# Side-chain swaps in a nanobody against a bacterial DUF3791 domain-containing protein

Target, the DUF3791 domain-containing protein: MLTKQRRNIINFMVACINEFSSKFGLSTTEAFDYLHKYNGIAFIKDHYEVEHCLGLEDTIEDLVVVCKNNGGLLT

Starting nanobody: QVQLQESGGGLVQAGGSLRLSCAASGNISGIRVMGWYRQAPGKEREFVAAINTRGNTAYADSVKGRFTISRDNAKNTVYLQMNSLKPEDTAVYYCASIAYDYWGQGTQVTVSS

The two are predicted to dock like this:
């Protein structure tokens, strides 16, 4: 059984993946793979406390920047 | 080519207040979220507060109700009003834009009992 906090982080991560997928016209699998490869998933986990309180659109733009700075090509 | 410059740190007695400032300069047009982090000796850096360009805020539980983050977009400056300070608030406070990995040099806040 997941703790409430871990469940909330996973739910937020799923929301980020889905919105990123929609933004770039990717499948959910492609969006996850890209985010994982370029440190986007780690960013969501490491900065959940900040990111989940702001706006999903702010988090997606942060993810674009994070991934770009780690070698990703999507802008 | 972004510079973050903190100011306003110092020594204050418990129960007192300080106001930190973080001025951003350089190529800042893409920065949406600014925040404050702190690191006490021998501890990991921890989140304190953050604010986006629309004024939405986030706070660590340990500072809610005592600290207030605000932003002046015209001056590209973010403020942290710290009230009811406690000795455990003693740390170096860093201004940051975490998505870009931009960090200031830090400003020391020391709260004496």

The site is mostly helical. It includes the target's Phe43, His47, Val50 and Val65, the acidic Asp58, Glu61 and Asp62, and a loop carrying Cys53 and Leu54. The nanobody reaches it with all three CDR loops and its framework residue Phe47. Numbering runs sequentially along each chain and follows no antibody scheme.

All structures and outcomes here come from computation, not from experiment. Every swap is made in the nanobody, and each design is compared with the current lead, initially the starting sequence.

## Tyrosine in place of Arg32

Arg32, in CDR1, forms a salt bridge with the target's Asp58 and rests against Glu61. With tyrosine there, the design comes out far behind in the prediction and has no reliable binding pose. A stiff, bulky ring may fit this acidic patch poorly, though there are no dependable contacts to confirm it.

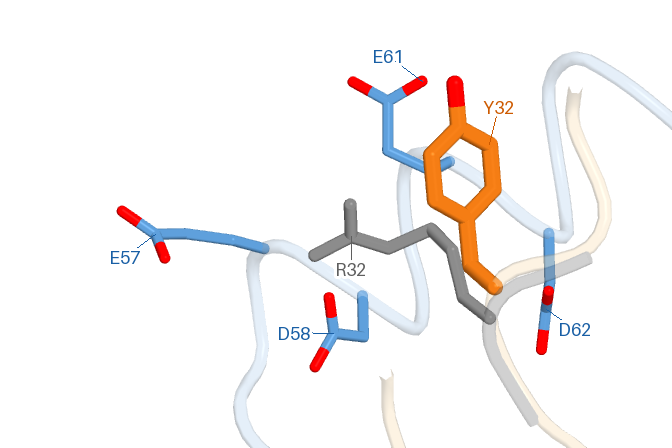
Tyrosine in place of Arg32 near the target's Glu57, Asp58, Glu61 and Asp62, with the old side chain gray, the new one orange and target residues blue. In every panel, a dashed line is a polar contact in that particular model; some don't hold up in repeat predictions, and the text doesn't count them.

## Histidines in place of Arg32 and Tyr100

This design changes both Arg32, the partner of the target's Asp58, and CDR3's Tyr100, which lies against the target's Val65. It comes out about level, and the lead is unchanged. His32 gives up the salt bridge but still touches Glu61, while His100 keeps the Val65 contact. The bridge appears dispensable, although the swaps could be offsetting each other.

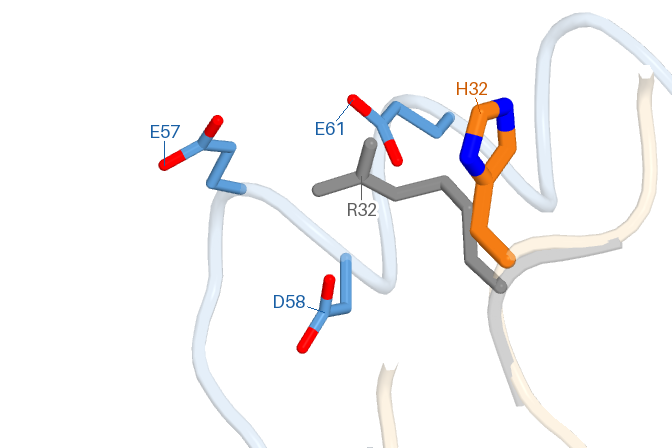
Histidine in place of Arg32, with the target's Glu57, Asp58 and Glu61.

## Serine in place of Ile98

Ile98, in CDR3, sits against the target's Phe43 and His47. Serine here puts the design behind in the prediction. Ser98 trades those contacts for a hydrogen bond to the target's Asp62. The nanobody's Tyr100 moves from Val65 to His47, and its Phe47 loses the target's Glu49. The new bond probably cannot repay the lost packing.

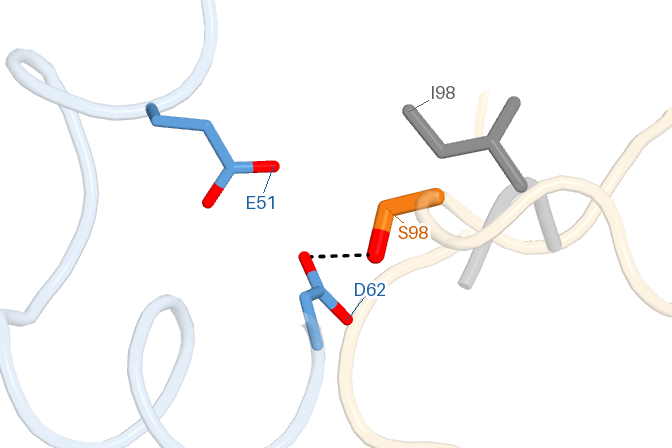
Serine in place of Ile98 with the target's Glu51 and Asp62, the old binder laid onto the new pose.

## Isoleucine in place of Ala50, tyrosine in place of Asn52

In CDR2, Ala50 only grazes the target's Val50, and Asn52 hydrogen-bonds to its Asp58. The paired swap comes out far behind. Ile50 meets the target's Val50 and Leu54, Tyr52 leans on Leu54 and Asp58, and Arg32 adds salt bridges to Glu61 and Asp62. However, the nanobody's Val33, Arg54 and Ala58 lose the target's Leu54, Glu57 and Cys53, respectively. The added bulk may displace its neighbours, though neither swap can be singled out.

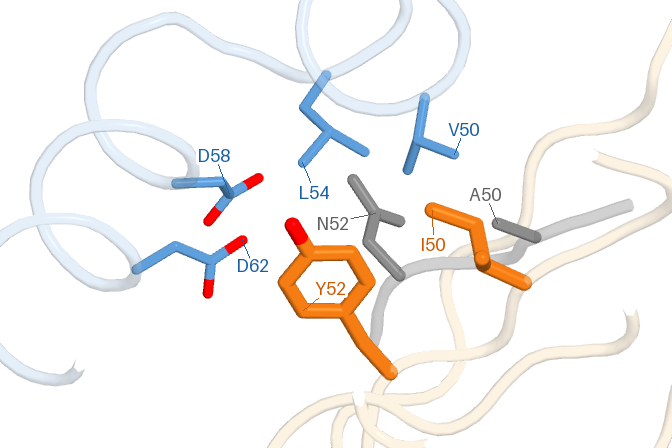
Tyrosine in place of Asn52 and isoleucine in place of Ala50, with the target's Val50, Leu54, Asp58 and Asp62.

## Phenylalanine in place of Ile98

Phenylalanine replaces the isoleucine that touches the target's Phe43 and His47. The prediction puts this design far behind, with no trustworthy placement on the target. An aromatic ring might pair with those residues in principle, but it is plausibly too large for the space.

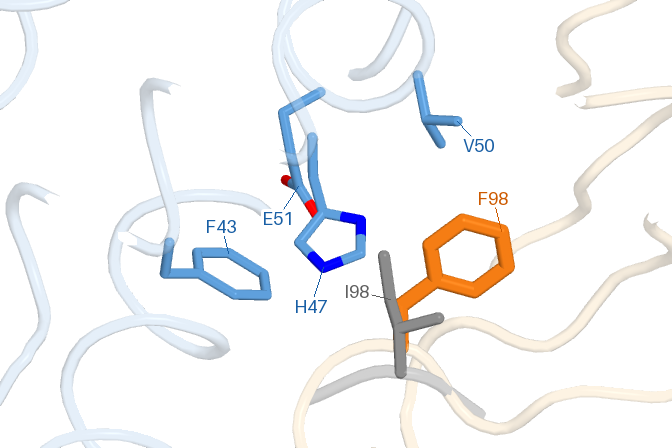
Phenylalanine in place of Ile98, with the target's Phe43, His47, Val50 and Glu51.

## Threonine in place of Ile98

Threonine keeps the branched shape of Ile98, which meets the target's Phe43 and His47, but is shorter and carries a hydroxyl. The design comes out behind. Thr98 reaches His47 alone, and a polar group may be a poor match for this spot.

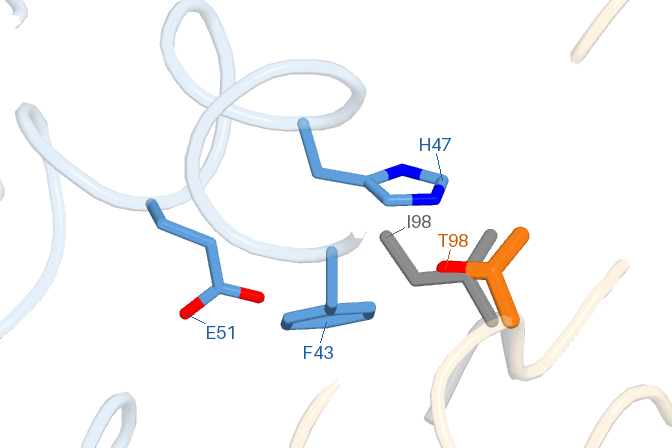
Threonine in place of Ile98, with the target's Phe43, His47 and Glu51.

## Tryptophan in place of Tyr59, leucine in place of Ile98

CDR2's Tyr59 just brushes the target's Glu49, while Ile98 lies against Phe43 and His47. Together these swaps fall behind the current lead in the prediction. Trp59 makes no lasting contact, Leu98 touches the target's His47 and Val50, and the nanobody's Arg54 loses its salt bridge to Glu57. Leucine's different branching may matter, but its effect cannot be separated from tryptophan's.

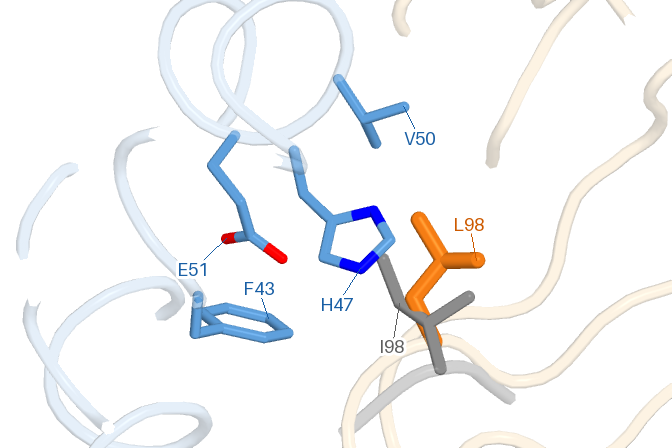
Leucine in place of Ile98, with the target's Phe43, His47, Val50 and Glu51.

## Histidine in place of Asn52

Here Asn52, hydrogen-bonded to the target's Asp58, changes alone to histidine. The design comes out far behind. His52 presses against the target's Leu54 and Asp58 without that bond. As in the Tyr52 design, Arg32 gains bridges to Glu61 and Asp62, while the nanobody's Val33 and Arg54 lose Leu54 and Glu57. The repeated pattern suggests that a ring at 52 crowds the interface, and that extra salt bridges do not compensate.

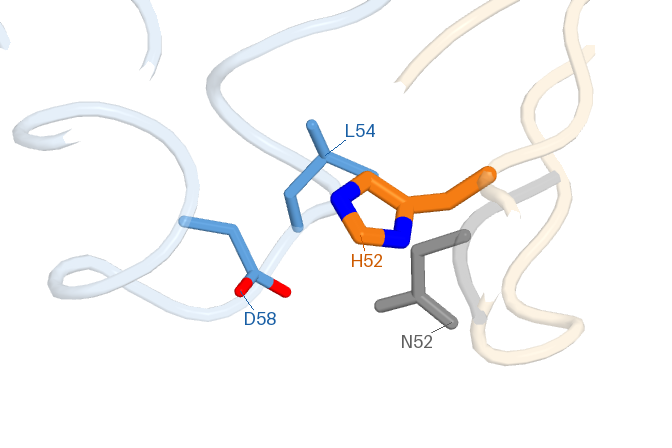
Histidine in place of Asn52, with the target's Leu54 and Asp58.

## Isoleucine in place of Thr57, valine in place of Ile98

Thr57, in CDR2, skims the target's Cys53 and Leu54, and Ile98 contacts its Phe43 and His47. With both swapped, the design lands far behind in the prediction. Ile57 remains marginal, Val98 keeps only Phe43, and the nanobody's Asn56 picks up Leu54. Losing His47 may contribute, but these modest changes do not explain so large a drop.

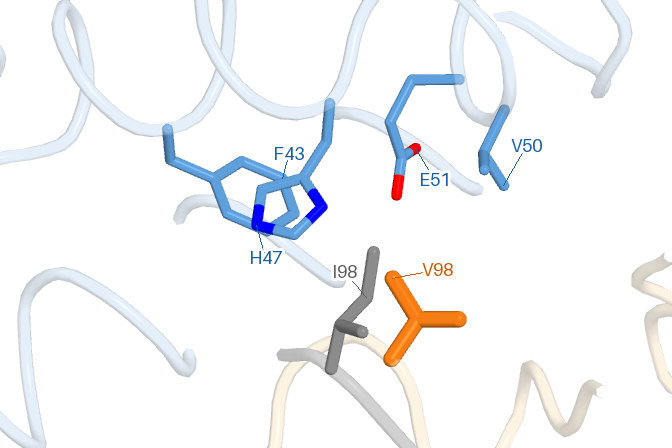
Valine in place of Ile98, with the target's Phe43, His47, Val50 and Glu51.

## Histidine in place of Arg32, glutamate in place of Ala50

Arg32 bridges to the target's Asp58 and touches Glu61, whereas Ala50 hardly reaches the target's Val50. This design comes out ahead in the prediction and becomes the current lead, carrying both swaps forward.

The pose shifts. His32 lies against the target's Asp58 and Asp62 and hydrogen-bonds to Glu61. Glu50 hydrogen-bonds to the target's His47 and rests on its Val50. That valine also gains the nanobody's Val33, which leaves Leu54, and Asn52, which bonds to its backbone. The nanobody's Phe47 loses the target's Glu49 and Val50. The gain plausibly comes from this new polar network, though neither swap is tested alone.

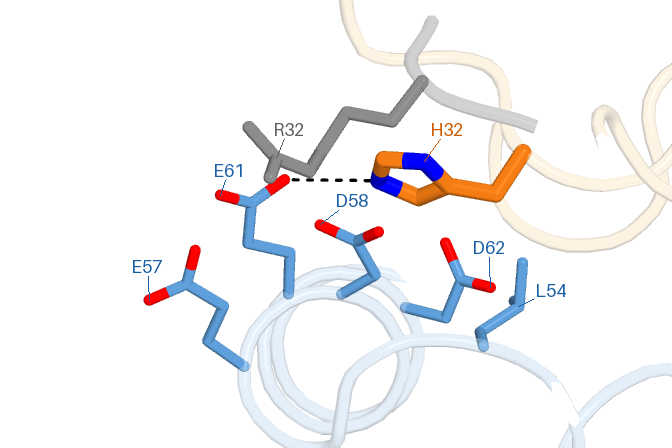
Histidine in place of Arg32, with the target's Leu54, Glu57, Asp58, Glu61 and Asp62.

## Lysine in place of Ile98

In the new lead, Ile98 still sits against the target's Phe43 and His47. Lysine sends the design far behind in the prediction. Lys98 makes only glancing contact with His47, suggesting that a long, charged chain cannot settle against these rings.

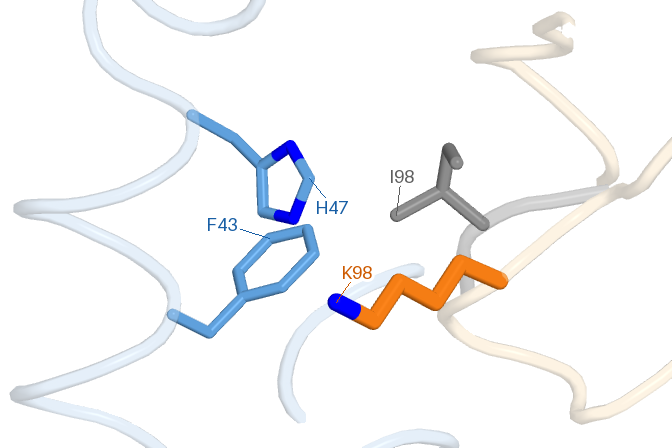
Lysine in place of Ile98, with the target's Phe43 and His47.

## Asparagine in place of His32

His32 touches the target's Asp58 and Asp62 and hydrogen-bonds to Glu61. The asparagine design comes out roughly even, so histidine stays. Asn32 contacts the target's Leu54 and Asp62, hydrogen-bonding to Asp62 and the backbone of Asp58. A compact hydrogen-bond donor seems sufficient here, even without a positive charge.

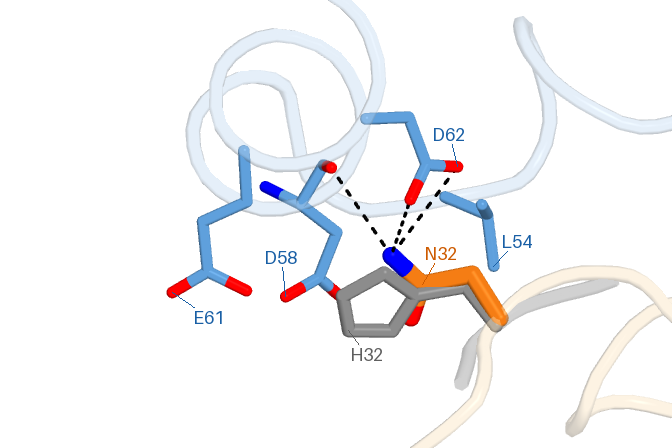
Asparagine in place of His32, with the target's Leu54, Asp58, Glu61 and Asp62.

## Tyrosine in place of Asn52, tryptophan in place of Ala99

Asn52 now touches the target's Val50 and Leu54 and bonds to the Val50 backbone. Ala99, in CDR3, meets the target's Asp62 and makes a backbone hydrogen bond to Asn69. The double swap comes out far behind and yields no dependable pose. Crowding is likely, but since rings at 52 have already fared poorly, the cost of Trp99 is unknown.

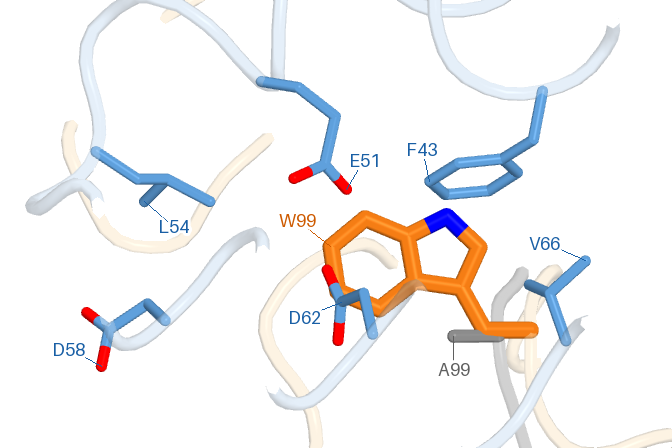
Tryptophan in place of Ala99, laid onto the earlier design's pose, with the target's Phe43, Glu51, Leu54, Asp58, Asp62 and Val66.

## Tyrosine in place of Val33

Val33, in CDR1, rests on the target's Val50. With tyrosine, the prediction places the design far behind. Tyr33 spans the target's Phe43, His47 and Val50, and His32 gains contacts with Leu54, Glu61 and the Asp58 backbone, but Ile98 loses Phe43. The ring may intrude on space that CDR3 uses, so touching more of the target is no assurance of a better fit.

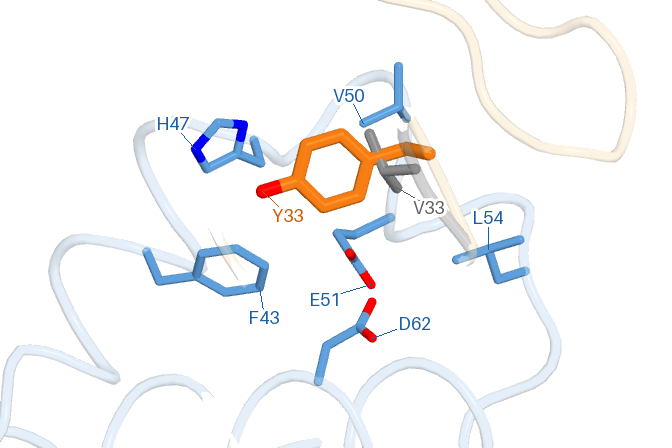
Tyrosine in place of Val33, with the target's Phe43, His47, Val50, Glu51, Leu54 and Asp62.

## Glutamine in place of Arg54

CDR2's Arg54 hydrogen-bonds to the backbone of the target's Cys53 and lies against its Leu54. Glutamine leaves the design about level with the current lead and is not kept. Gln54 preserves the backbone bond, while the nanobody's His32 picks up the Leu54 contact. In this pose the charge appears unnecessary.

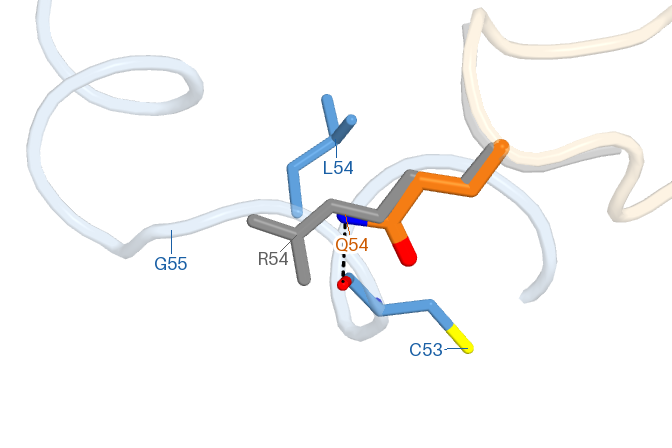
Glutamine in place of Arg54, with the target's Cys53, Leu54 and Gly55.

## Proline in place of Ile98

Proline replaces Ile98, the CDR3 contact for the target's Phe43 and His47. The design comes out ahead in the prediction and takes over as the current lead. Pro98 touches only His47, and His32 gains contacts with the target's Leu54, Glu61 and the Asp58 backbone. Contacts alone do not explain this, since Thr98 also kept just His47 and the Tyr33 design showed the same His32 gains. Proline's compact, nonpolar ring restricts the backbone and may hold CDR3 in a suitable shape.

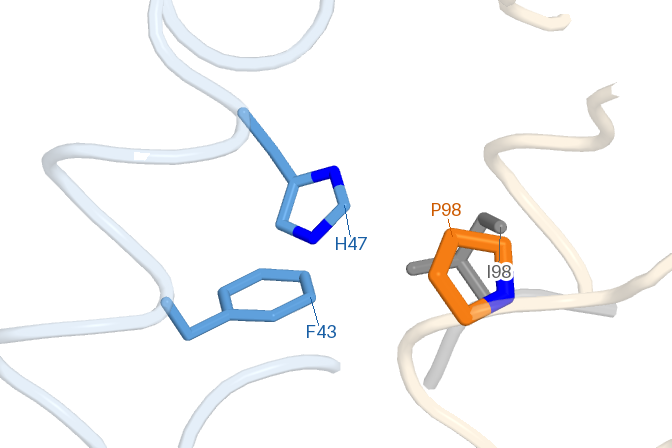
Proline in place of Ile98, with the target's Phe43 and His47.

## Histidine in place of Asn56, valine in place of Asp101

CDR2's Asn56 sits against the target's Cys53, and CDR3's Asp101 is only just within reach of its Asn69. This pair comes out behind. His56 keeps Cys53, Val101 settles against Asn69, and the nanobody's Ala99 gains a backbone hydrogen bond to Asn69. Nothing in these contacts accounts for the decline or shows which swap causes it.

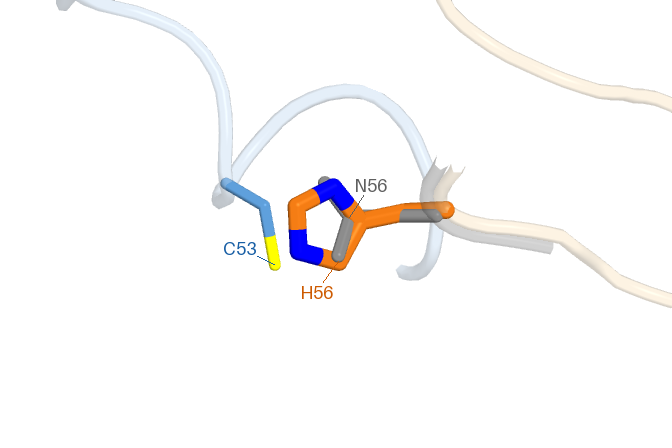
Histidine in place of Asn56, with the target's Cys53.

## Histidine in place of Tyr100

Tyr100 lies against the target's Val65 and makes a backbone hydrogen bond to Asn69. Histidine, this time on its own, brings the design out ahead in the prediction, making it the current lead. His100 keeps both interactions, so the contacts leave the gain unexplained. A smaller, polar ring may sit more comfortably near the target's acidic residues.

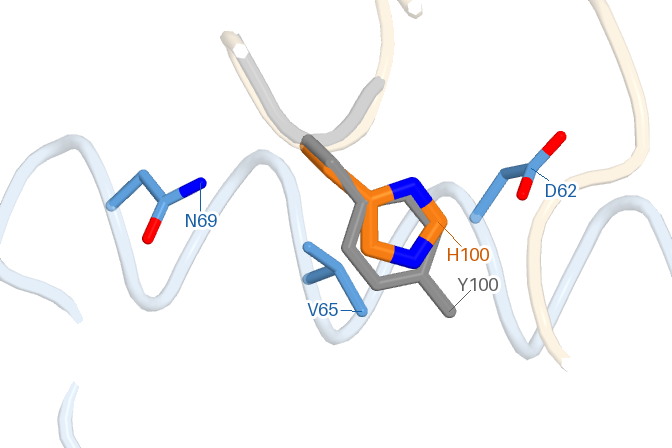
Histidine in place of Tyr100, with the target's Asp62, Val65 and Asn69.

## Aspartate in place of His32, tryptophan in place of Asn52

His32 hydrogen-bonds to the target's Glu61, Asp62 and Asp58 backbone, while Asn52 bonds to the target's Val50 backbone and touches Leu54. Swapping both puts the design far behind in the prediction, without a credible pose. Aspartate would face like charges and tryptophan would put a large ring at 52, so either could be responsible.

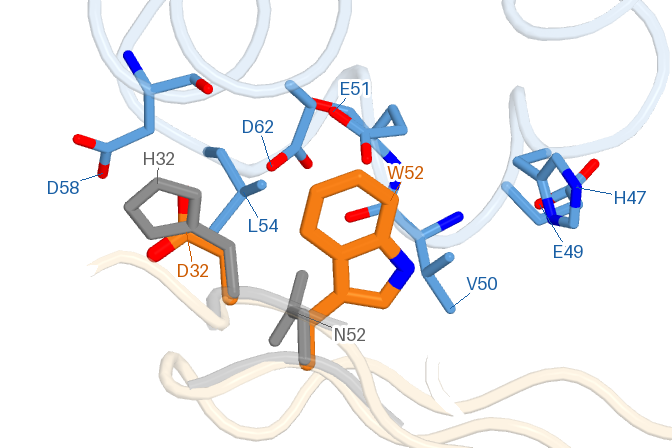
Aspartate in place of His32 and tryptophan in place of Asn52, laid onto the earlier design's pose, with the target's His47, Glu49, Val50, Glu51, Leu54, Asp58 and Asp62.

## The resulting design and what the target wants

The best design overall carries histidine in place of Arg32, glutamate in place of Ala50, proline in place of Ile98 and histidine in place of Tyr100. It comes out far ahead of the start in the prediction, and its interface is modelled with confidence.

Final nanobody: QVQLQESGGGLVQAGGSLRLSCAASGNISGIHVMGWYRQAPGKEREFVAEINTRGNTAYADSVKGRFTISRDNAKNTVYLQMNSLKPEDTAVYYCASPAHDYWGQGTQVTVSS

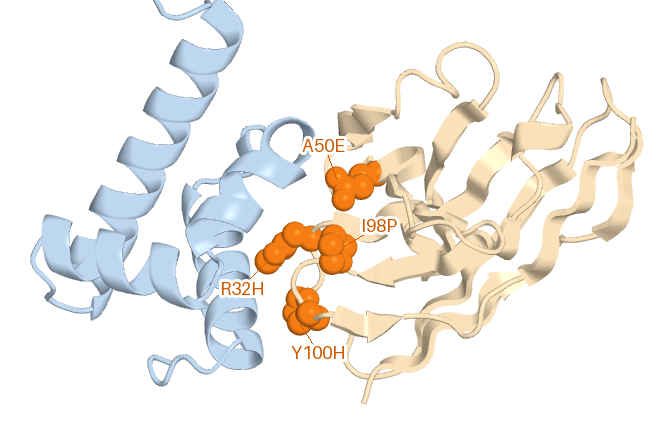
The whole final complex, with the target pale blue, the binder pale orange and side chains that differ from the start as orange spheres.

Against the target's Asp58, Glu61 and Asp62, the predictions favor a compact hydrogen-bond donor at nanobody position 32, with histidine and asparagine about equal. Around the target's Val50, they favor keeping the nanobody's small Val33 and Asn52, alongside a Glu50 that bonds to the target's His47, although glutamate's benefit is seen only together with His32. At position 54, arginine and glutamine both supply the bond to the target's Cys53 backbone.

In CDR3, the predictions favor proline at 98 against the target's His47, with isoleucine the next choice, and histidine at 100 against Val65. Ala99, between them, meets the target's Phe43 and Asp62 in the final model.

The predictions argue against rings at nanobody position 52, tyrosine at 32 or 33, and serine, threonine, lysine or phenylalanine at 98. Aspartate at 32 and tryptophan at 99 are suspect, but appear only alongside a ring at 52. Overall, they favor compact side chains and well-placed hydrogen bonds over added bulk or additional salt bridges.